# Side-chain recognition in a minibinder against Sala_0339

The target was the bacterial UPF0335 protein Sala_0339.

Target sequence: MSEATVSDEQLRLFIERIERLEEEKKGIADDIRDTYNEAKSQGYDPKIMRQIVRLRKLPPHDRKEMEAILDVYKSALGID

Starting minibinder sequence: STPAERELRSAIRFSQSAKRWFQSALAEVLAGDEDGEAKADDAEWARTMIGFFSGAIRVFHEMLRQAQAANQ

The two are predicted to dock like this:
């Protein structure tokens, strides 16, 4: 039987917990990839989908302000 | 200051914040584990958005300078 100290046992428990979480993280990453591949097979574009997912992390009011910025920028360029 | 000047200053402030957000997004993409093609695509998109807001900031500063001159 190993003579692990309390400090050594606690370190092992953290390492094992991290390893389990890393395995779960990999499984989730694989599921995300599979979802994009399924969408691609149905005619969607994963590149655009990833952009949409990132943009949706912005609060709704920030998205509205981006539209307002575009309108001001168009006015400066003379594009109505 | 005029309402037009206030709107331009607000647009500059927001554009600077948006630029910083896409700079952070670029850093996240480059640090991530995604495959090389998806990483390259997402990095290109982030750099494009950084460039867009950099350009917008320059335009808004010029508009602000012109608006300030018109008030003299």
């Amino acid at each position: 039987m190993s003579e692990a100290t309390v400090s050594d046992e606690q370190l092992r428990l953290f390492i094992e917990r991290i390893e389990r979480l890393e395995e779960e993280k990999k499984g989730i990453a694989d599921d995300i990839r599979d979802t994009y591949n399924e969408a691609k097979s149905q005619g969607y574009d994963p590149k655009i989908m990833r952009q949409i997912v990132r943009l949706r992390k912005l609060p709704p009011h920030d998205r509205k302000e981006m539209e307002a910025i575009l309108d001001v920028y168009k006015s400066a360029l003379g594009i109505d | 200051s005029t309402p037009a000047e206030r709107e331009l200053r607000s647009a500059i402030r927001f554009s600077q914040s948006a630029k910083r957000w896409f700079q952070s997004a670029l850093a996240e993409v480059l640090a991530g584990d995604e495959d090389g093609e998806a990483k390259a695509d997402d990095a290109e998109w982030a750099r494009t958005m950084i460039g867009f807001f950099s350009g917008a900031i320059r335009v808004f500063h010029e508009m602000l300078r012109q608006a300030q001159a018109a008030n003299q």

All structures and binding outcomes described here were predicted by computation, and none was measured in an experiment.

## S17R

The S17R mutation, in helix 1 of the binder, was predicted to be tolerated, with no clear gain. Serine had made no consistent contact with the target, whereas the longer, positively charged arginine formed a salt bridge with target D62. This ion pair was not enough to displace the starting design as the running best.

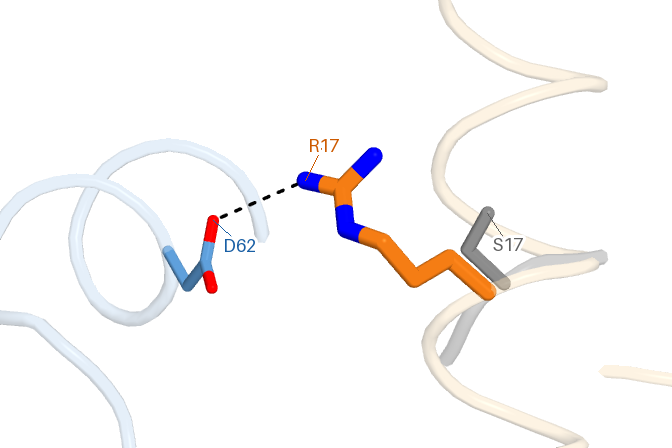
S17R beside target D62, with the old side chain in gray, the new one in orange and the target residue in blue. In every panel, a dashed line is a polar contact in that particular model; the discussion ignores those that don't recur across predictions.

## W45F

The calculation disfavored W45F, in helix 2. The tryptophan had lain against target Q51, R54 and L55, a mixed polar and nonpolar patch well suited to a broad indole ring. The mutant could not be placed reliably on the target, so what the smaller ring did there remained unclear. W45 was retained.

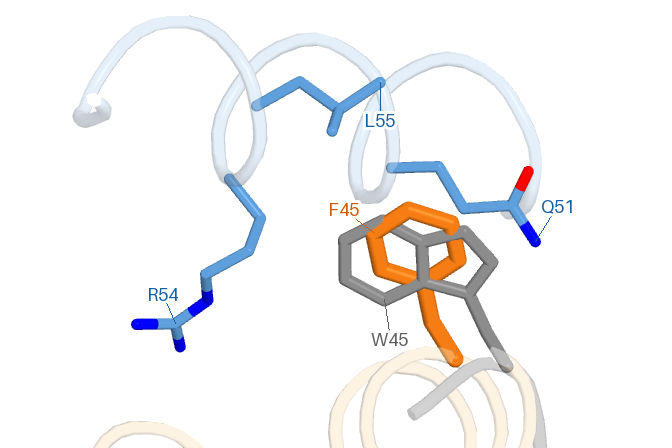
The W45F site with target Q51, R54 and L55.

## E28G

With E28G in helix 1, the modelled interaction got weaker. The glutamate had formed a salt bridge with target R54, and the mutant had no dependable binding geometry. Glycine both removes the charge and tends to destabilize helices, so either effect may have contributed. The mutation was dropped.

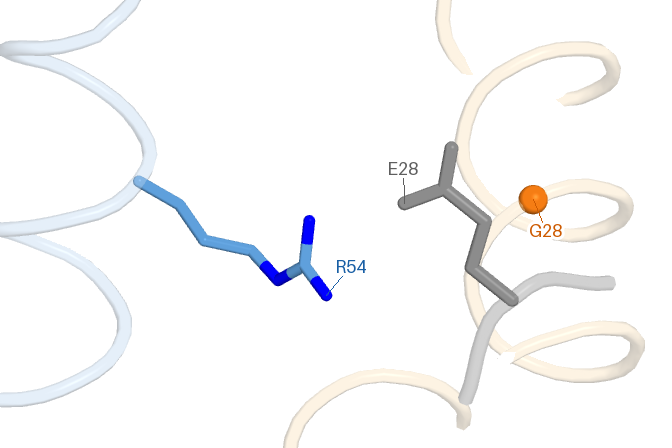
E28G shown with target R54.

## A18M

The A18M mutant was predicted to bind more tightly and became the running best. Alanine at this helix 1 position had only grazed target M66, but methionine packed against both L58 and M66. Its long, flexible side chain probably filled hydrophobic space that a methyl group could not reach.

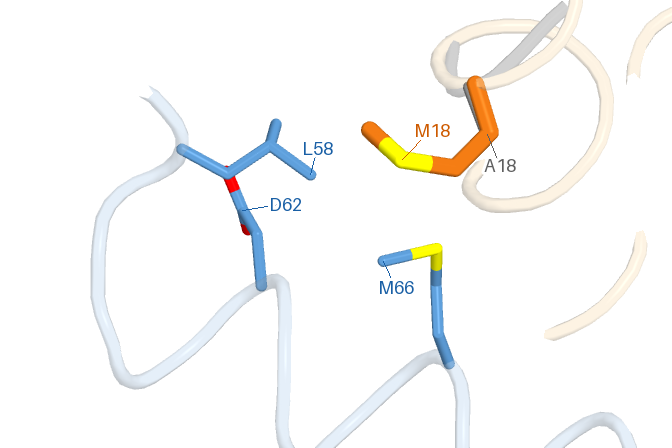
A18M among target L58, D62 and M66.

## A56E

Added to the A18M design, A56E in helix 2 was predicted to be damaging and was not kept. The alanine had rested on target Y73, while the glutamate found no lasting partner. Binder F52 also lost its contact with target L70, and binder F60 its contact with V72, although binder M18 gained one with D62. A larger, charged group probably fitted poorly where the helix approached the tyrosine ring.

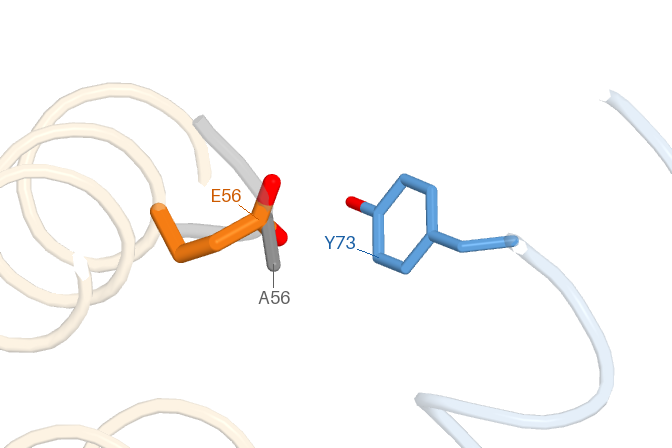
A56E shown with target Y73.

## W21F

Weaker binding was predicted for W21F, in helix 1, and the tryptophan stayed. It had spanned target R54 and L58, whereas phenylalanine reached only L58. Binder M18 picked up a contact with target D62, but in this background that apparently did not make up for the smaller aromatic surface.

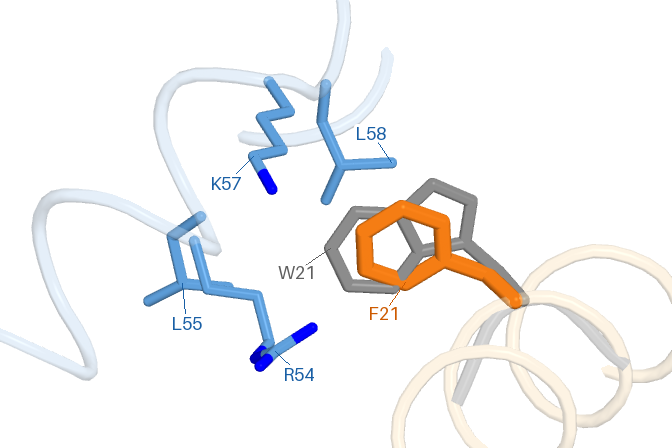
W21F with target R54, L55, K57 and L58.

## E44W

The helix 2 mutation E44W was strongly disfavored by the calculation and was discarded. The glutamate had no persistent contact with the target, and no trustworthy arrangement emerged for the mutant complex. The contacts therefore did not explain the size of the penalty.

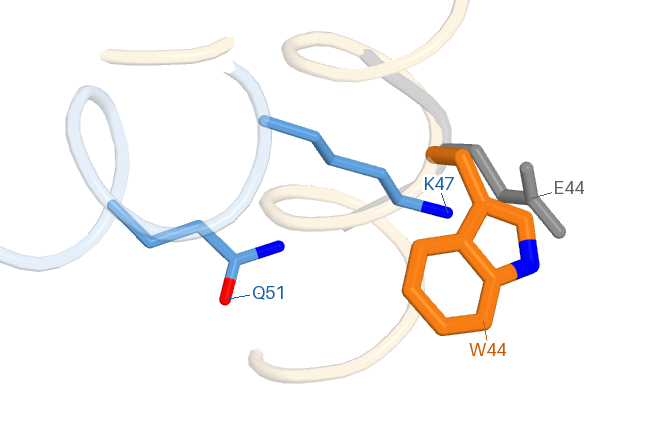
E44W overlaid on the earlier design's pose, with target K47 and Q51.

## V29Q

The V29Q mutant, altered in helix 1, was predicted to bind much more weakly than the running best. Valine had only brushed target R54, and the mutant's position on the target was uncertain. So slight a contact could hardly account for the result, and the valine, which was kept, may have mattered more to the binder's own fold.

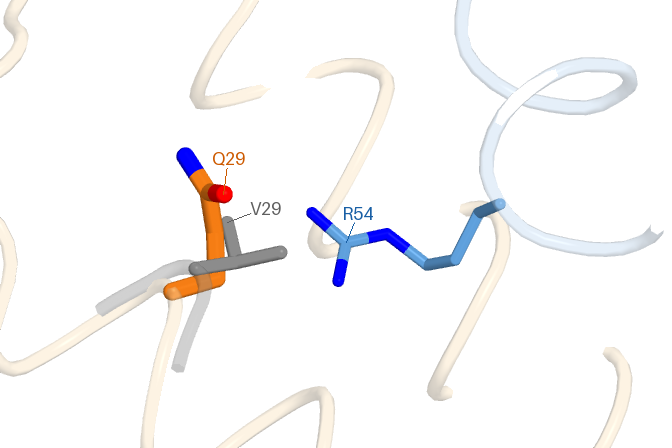
V29Q superimposed on the earlier design's pose, with target R54.

## A38S

A38S, in helix 2, left the modelled interaction essentially unchanged. Alanine and serine alike made only glancing contact with target R50, so the added hydroxyl seemed neither to help nor to obstruct. The mutation was not carried forward.

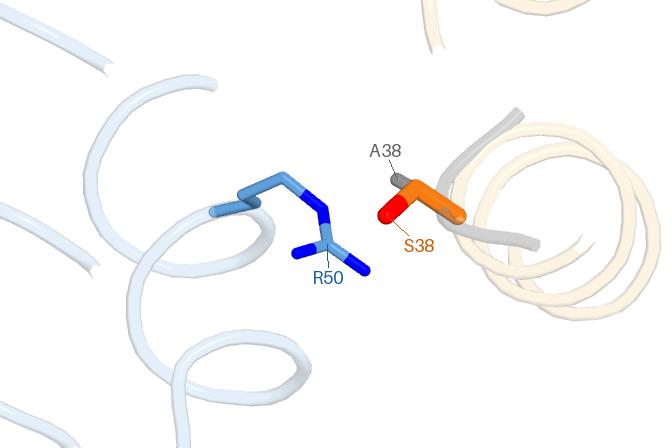
A38S beside target R50.

## M18R

M18R was predicted to be severely damaging, and methionine remained at this helix 1 position. It had packed against target L58 and M66, whereas the arginine mutant could not be positioned with confidence. Together with A18M, this suggested that the site needed nonpolar character as well as length, since burying a charge between hydrophobic side chains is costly.

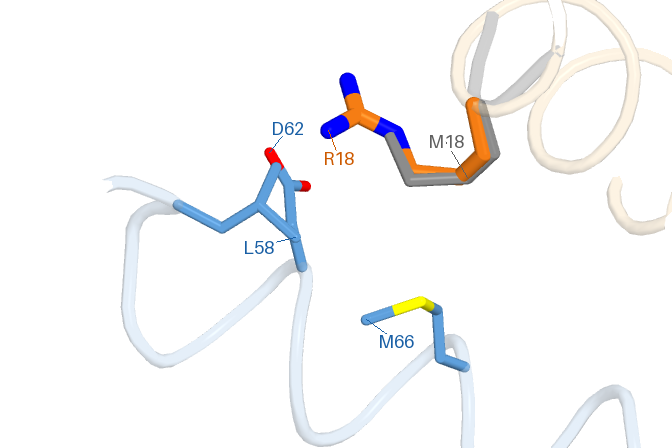
M18R laid onto the earlier design's pose, with target L58, D62 and M66.

## S17R in the A18M background

When S17R was made in the A18M design, the calculation favored it, and S17R/A18M became the running best. As before, a serine with no regular partner gave way to an arginine paired with target D62. The same salt bridge had brought no clear benefit in the starting design. Perhaps the adjacent binder M18 steadied this part of the interface enough for it to count, although the contacts did not establish this.

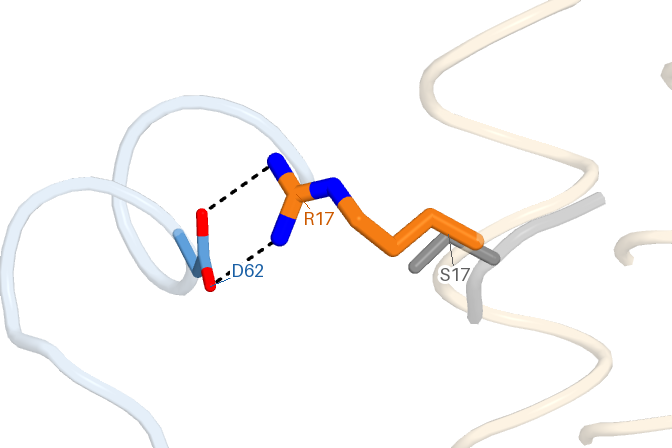
S17R in the A18M background, with target D62.

## W21V

The modelled interaction got far weaker with W21V, which was set aside. Where tryptophan had covered target R54 and L58, the short, branched valine scarcely reached L58. Other helix 1 contacts disappeared too: binder M18 with target L58, binder F22 with target L55, and the salt bridge from binder E28 to target R54. New salt bridges from binder D42 and E44 to target R54 and K47, respectively, did not compensate. The large ring thus appeared to support its neighbors' contacts as well as its own.

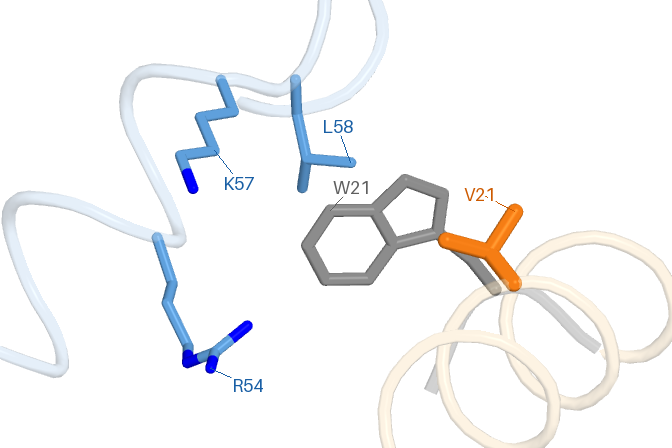
W21V with target R54, K57 and L58.

## F14Y

F14Y, in helix 1, was disfavored by the calculation. Tyrosine preserved the phenylalanine's packing against target D62, E65, M66 and I69, and added hydrogen bonds to the backbone of D62 and M66. One possible reading is that removing the hydroxyl from water cost more than those bonds returned, since a helical backbone is already largely hydrogen bonded. F14 was kept.

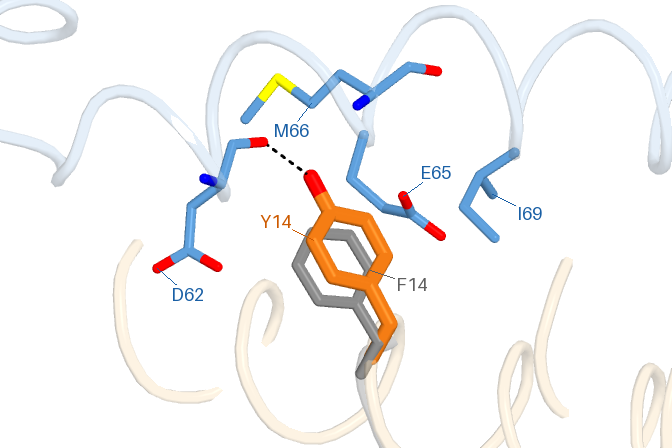
F14Y among target D62, E65, M66 and I69.

## W21F in the S17R/A18M background

In the S17R/A18M design, W21F was predicted to be tolerated, though it did not replace the running best. The ring kept its contact with target L58 and exchanged R54 for K57. Elsewhere, binder E7 packed against target V72, binder S15 hydrogen bonded to Y73, and binder R17 gained a salt bridge to E65. Meanwhile, binder F52, F53 and A56 lost their respective contacts with target L70, M66 and Y73. Gains along helix 1 may have offset the losses, which would explain why the same mutation cost less here than before.

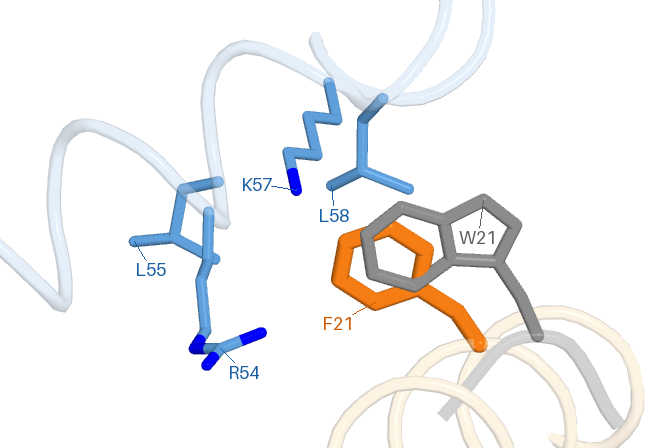
W21F in the S17R/A18M background, with target R54, L55, K57 and L58.

## W21Y

Much weaker binding was predicted for W21Y, so tryptophan was again retained. Tyrosine held on to target L58 but not R54, and binder F22 lost its packing against target L55. Because phenylalanine had been tolerated in the same background, a smaller ring alone was an unlikely cause. The added hydroxyl was probably poorly accommodated.

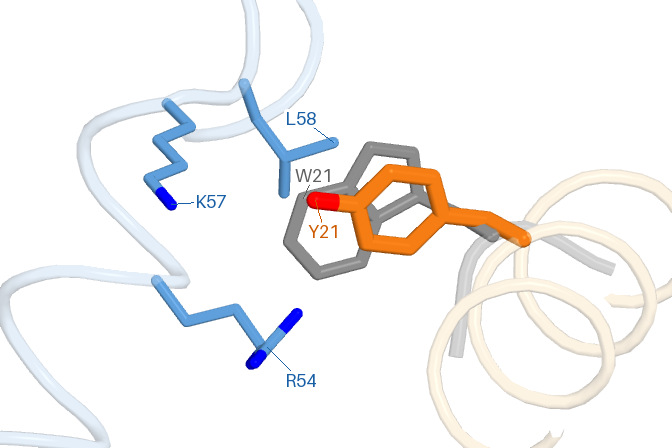
W21Y with target R54, K57 and L58.

## F52Q

The helix 2 mutation F52Q was predicted to be advantageous, making S17R/A18M/F52Q the running best. Phenylalanine had packed against target L70 and Y73, while glutamine only skimmed L70, Y73 and K74. The gains appeared at other positions, as binder F53 came to rest on target L70 and binder W21 on target L55. Removing the bulky ring may have let these other aromatic side chains settle more closely.

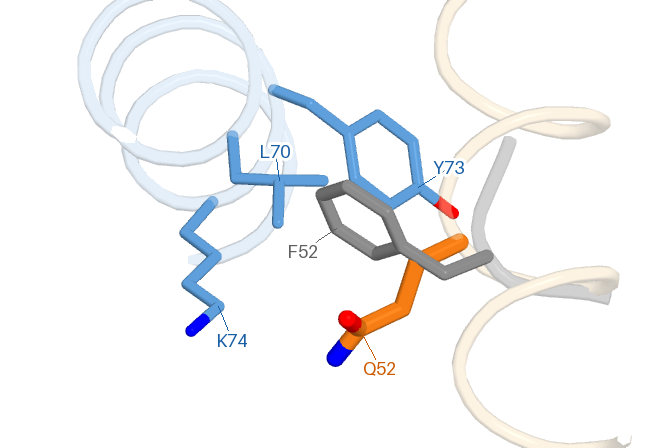
F52Q with target L70, Y73 and K74.

## F60L

Predicted binding was about the same with F60L, in helix 2, and the mutation was not adopted. Phenylalanine had contacted target I69 and V72. Leucine kept only I69, while binder V59 gained a contact with target A76. A smaller hydrophobic side chain seemed sufficient at this end of the interface.

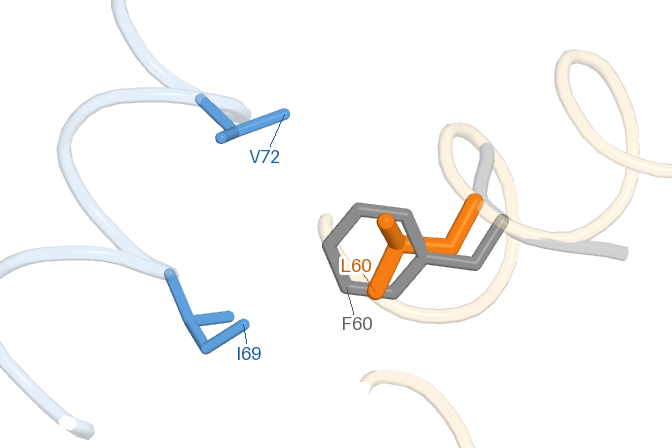
F60L beside target I69 and V72.

## F53A

Truncating a helix 2 side chain with F53A weakened the modelled interaction. The ring had lain against target M66 and L70, whereas alanine made only marginal contact with Y73. Binder M18, W21 and Q52 gained contacts with target D62, K57 and L77, respectively, but binder W21 and V59 lost theirs with L55 and Y73. The rearrangement apparently could not replace the ring's hydrophobic packing, and F53 stayed.

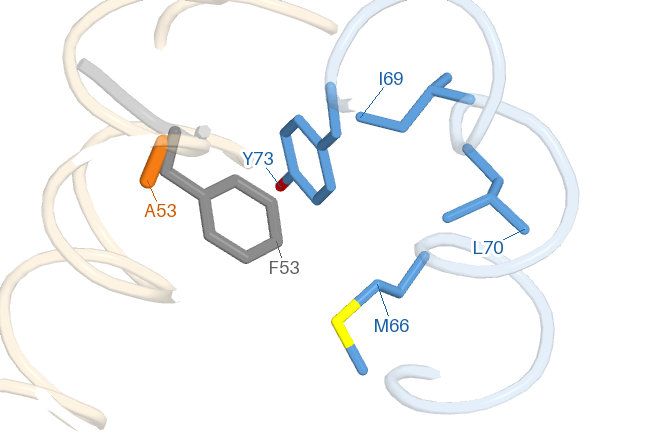
F53A with target M66, I69, L70 and Y73.

## W45F in the S17R/A18M/F52Q background

In the triple mutant, the calculation neither favored nor disfavored W45F, and the running best was unchanged. Phenylalanine packed against target Q51, R54 and L55, as tryptophan had. Binder A25 and A38 gained contacts with target R54 and R50, respectively, and binder W21 traded L55 for K57. Binder D42 lost both its packing and its salt bridge with target R50. The interface, changed elsewhere since the start, may have become better able to absorb the smaller ring.

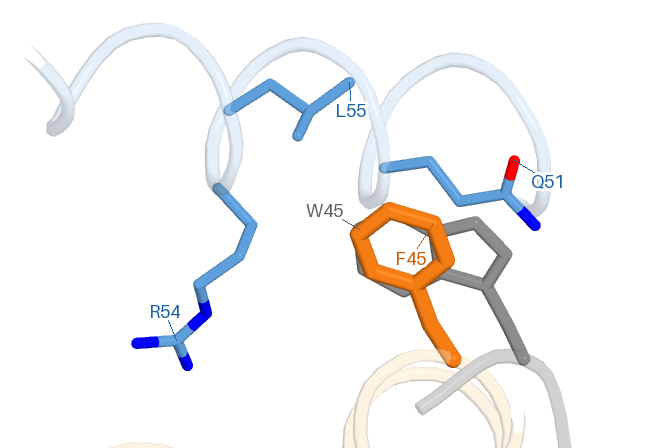
W45F in the S17R/A18M/F52Q background, with target Q51, R54 and L55.

## The resulting design and the target's preferences

The best design overall was S17R/A18M/F52Q. It was predicted to bind far more tightly than the starting design, and its interface was modelled with confidence.

Final sequence: STPAERELRSAIRFSQRMKRWFQSALAEVLAGDEDGEAKADDAEWARTMIGQFSGAIRVFHEMLRQAQAANQ

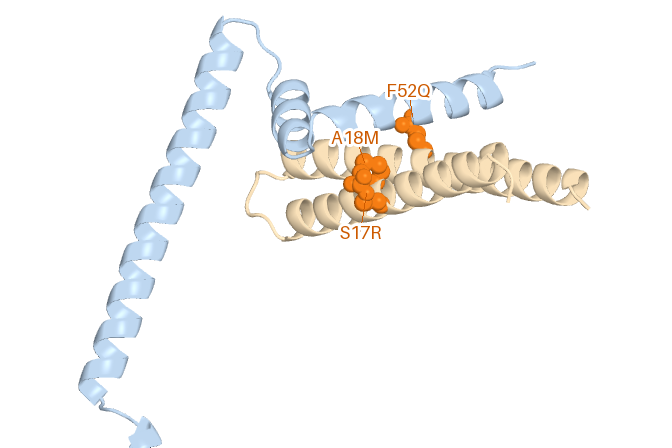
The whole final complex, with the target in pale blue, the binder in pale orange and the side chains changed by S17R/A18M/F52Q as orange spheres.

The predictions favored a binder that covered the target's hydrophobic surface at L55, L58, M66, I69 and L70 with large nonpolar side chains: phenylalanine at binder positions 14 and 53, methionine at 18 and tryptophan at 21 and 45, accompanied by F22. Phenylalanine could stand in for either tryptophan only in certain backgrounds, while leucine served about as well as phenylalanine at 60. Near target Y73, alanine was preferred to glutamate at 56, and glutamine to phenylalanine at 52.

Around this core, the favored design paired opposite charges, joining binder R17, E28 and D42 to target D62, R54 and R50, respectively. The benefit of R17 appeared only once M18 was present. The calculations argued against arginine at 18, an added ring hydroxyl at 14 or 21, small side chains at 21 or 53, and glycine at 28. They also argued strongly against V29Q and E44W, even though the original residues made little or no steady contact with the target.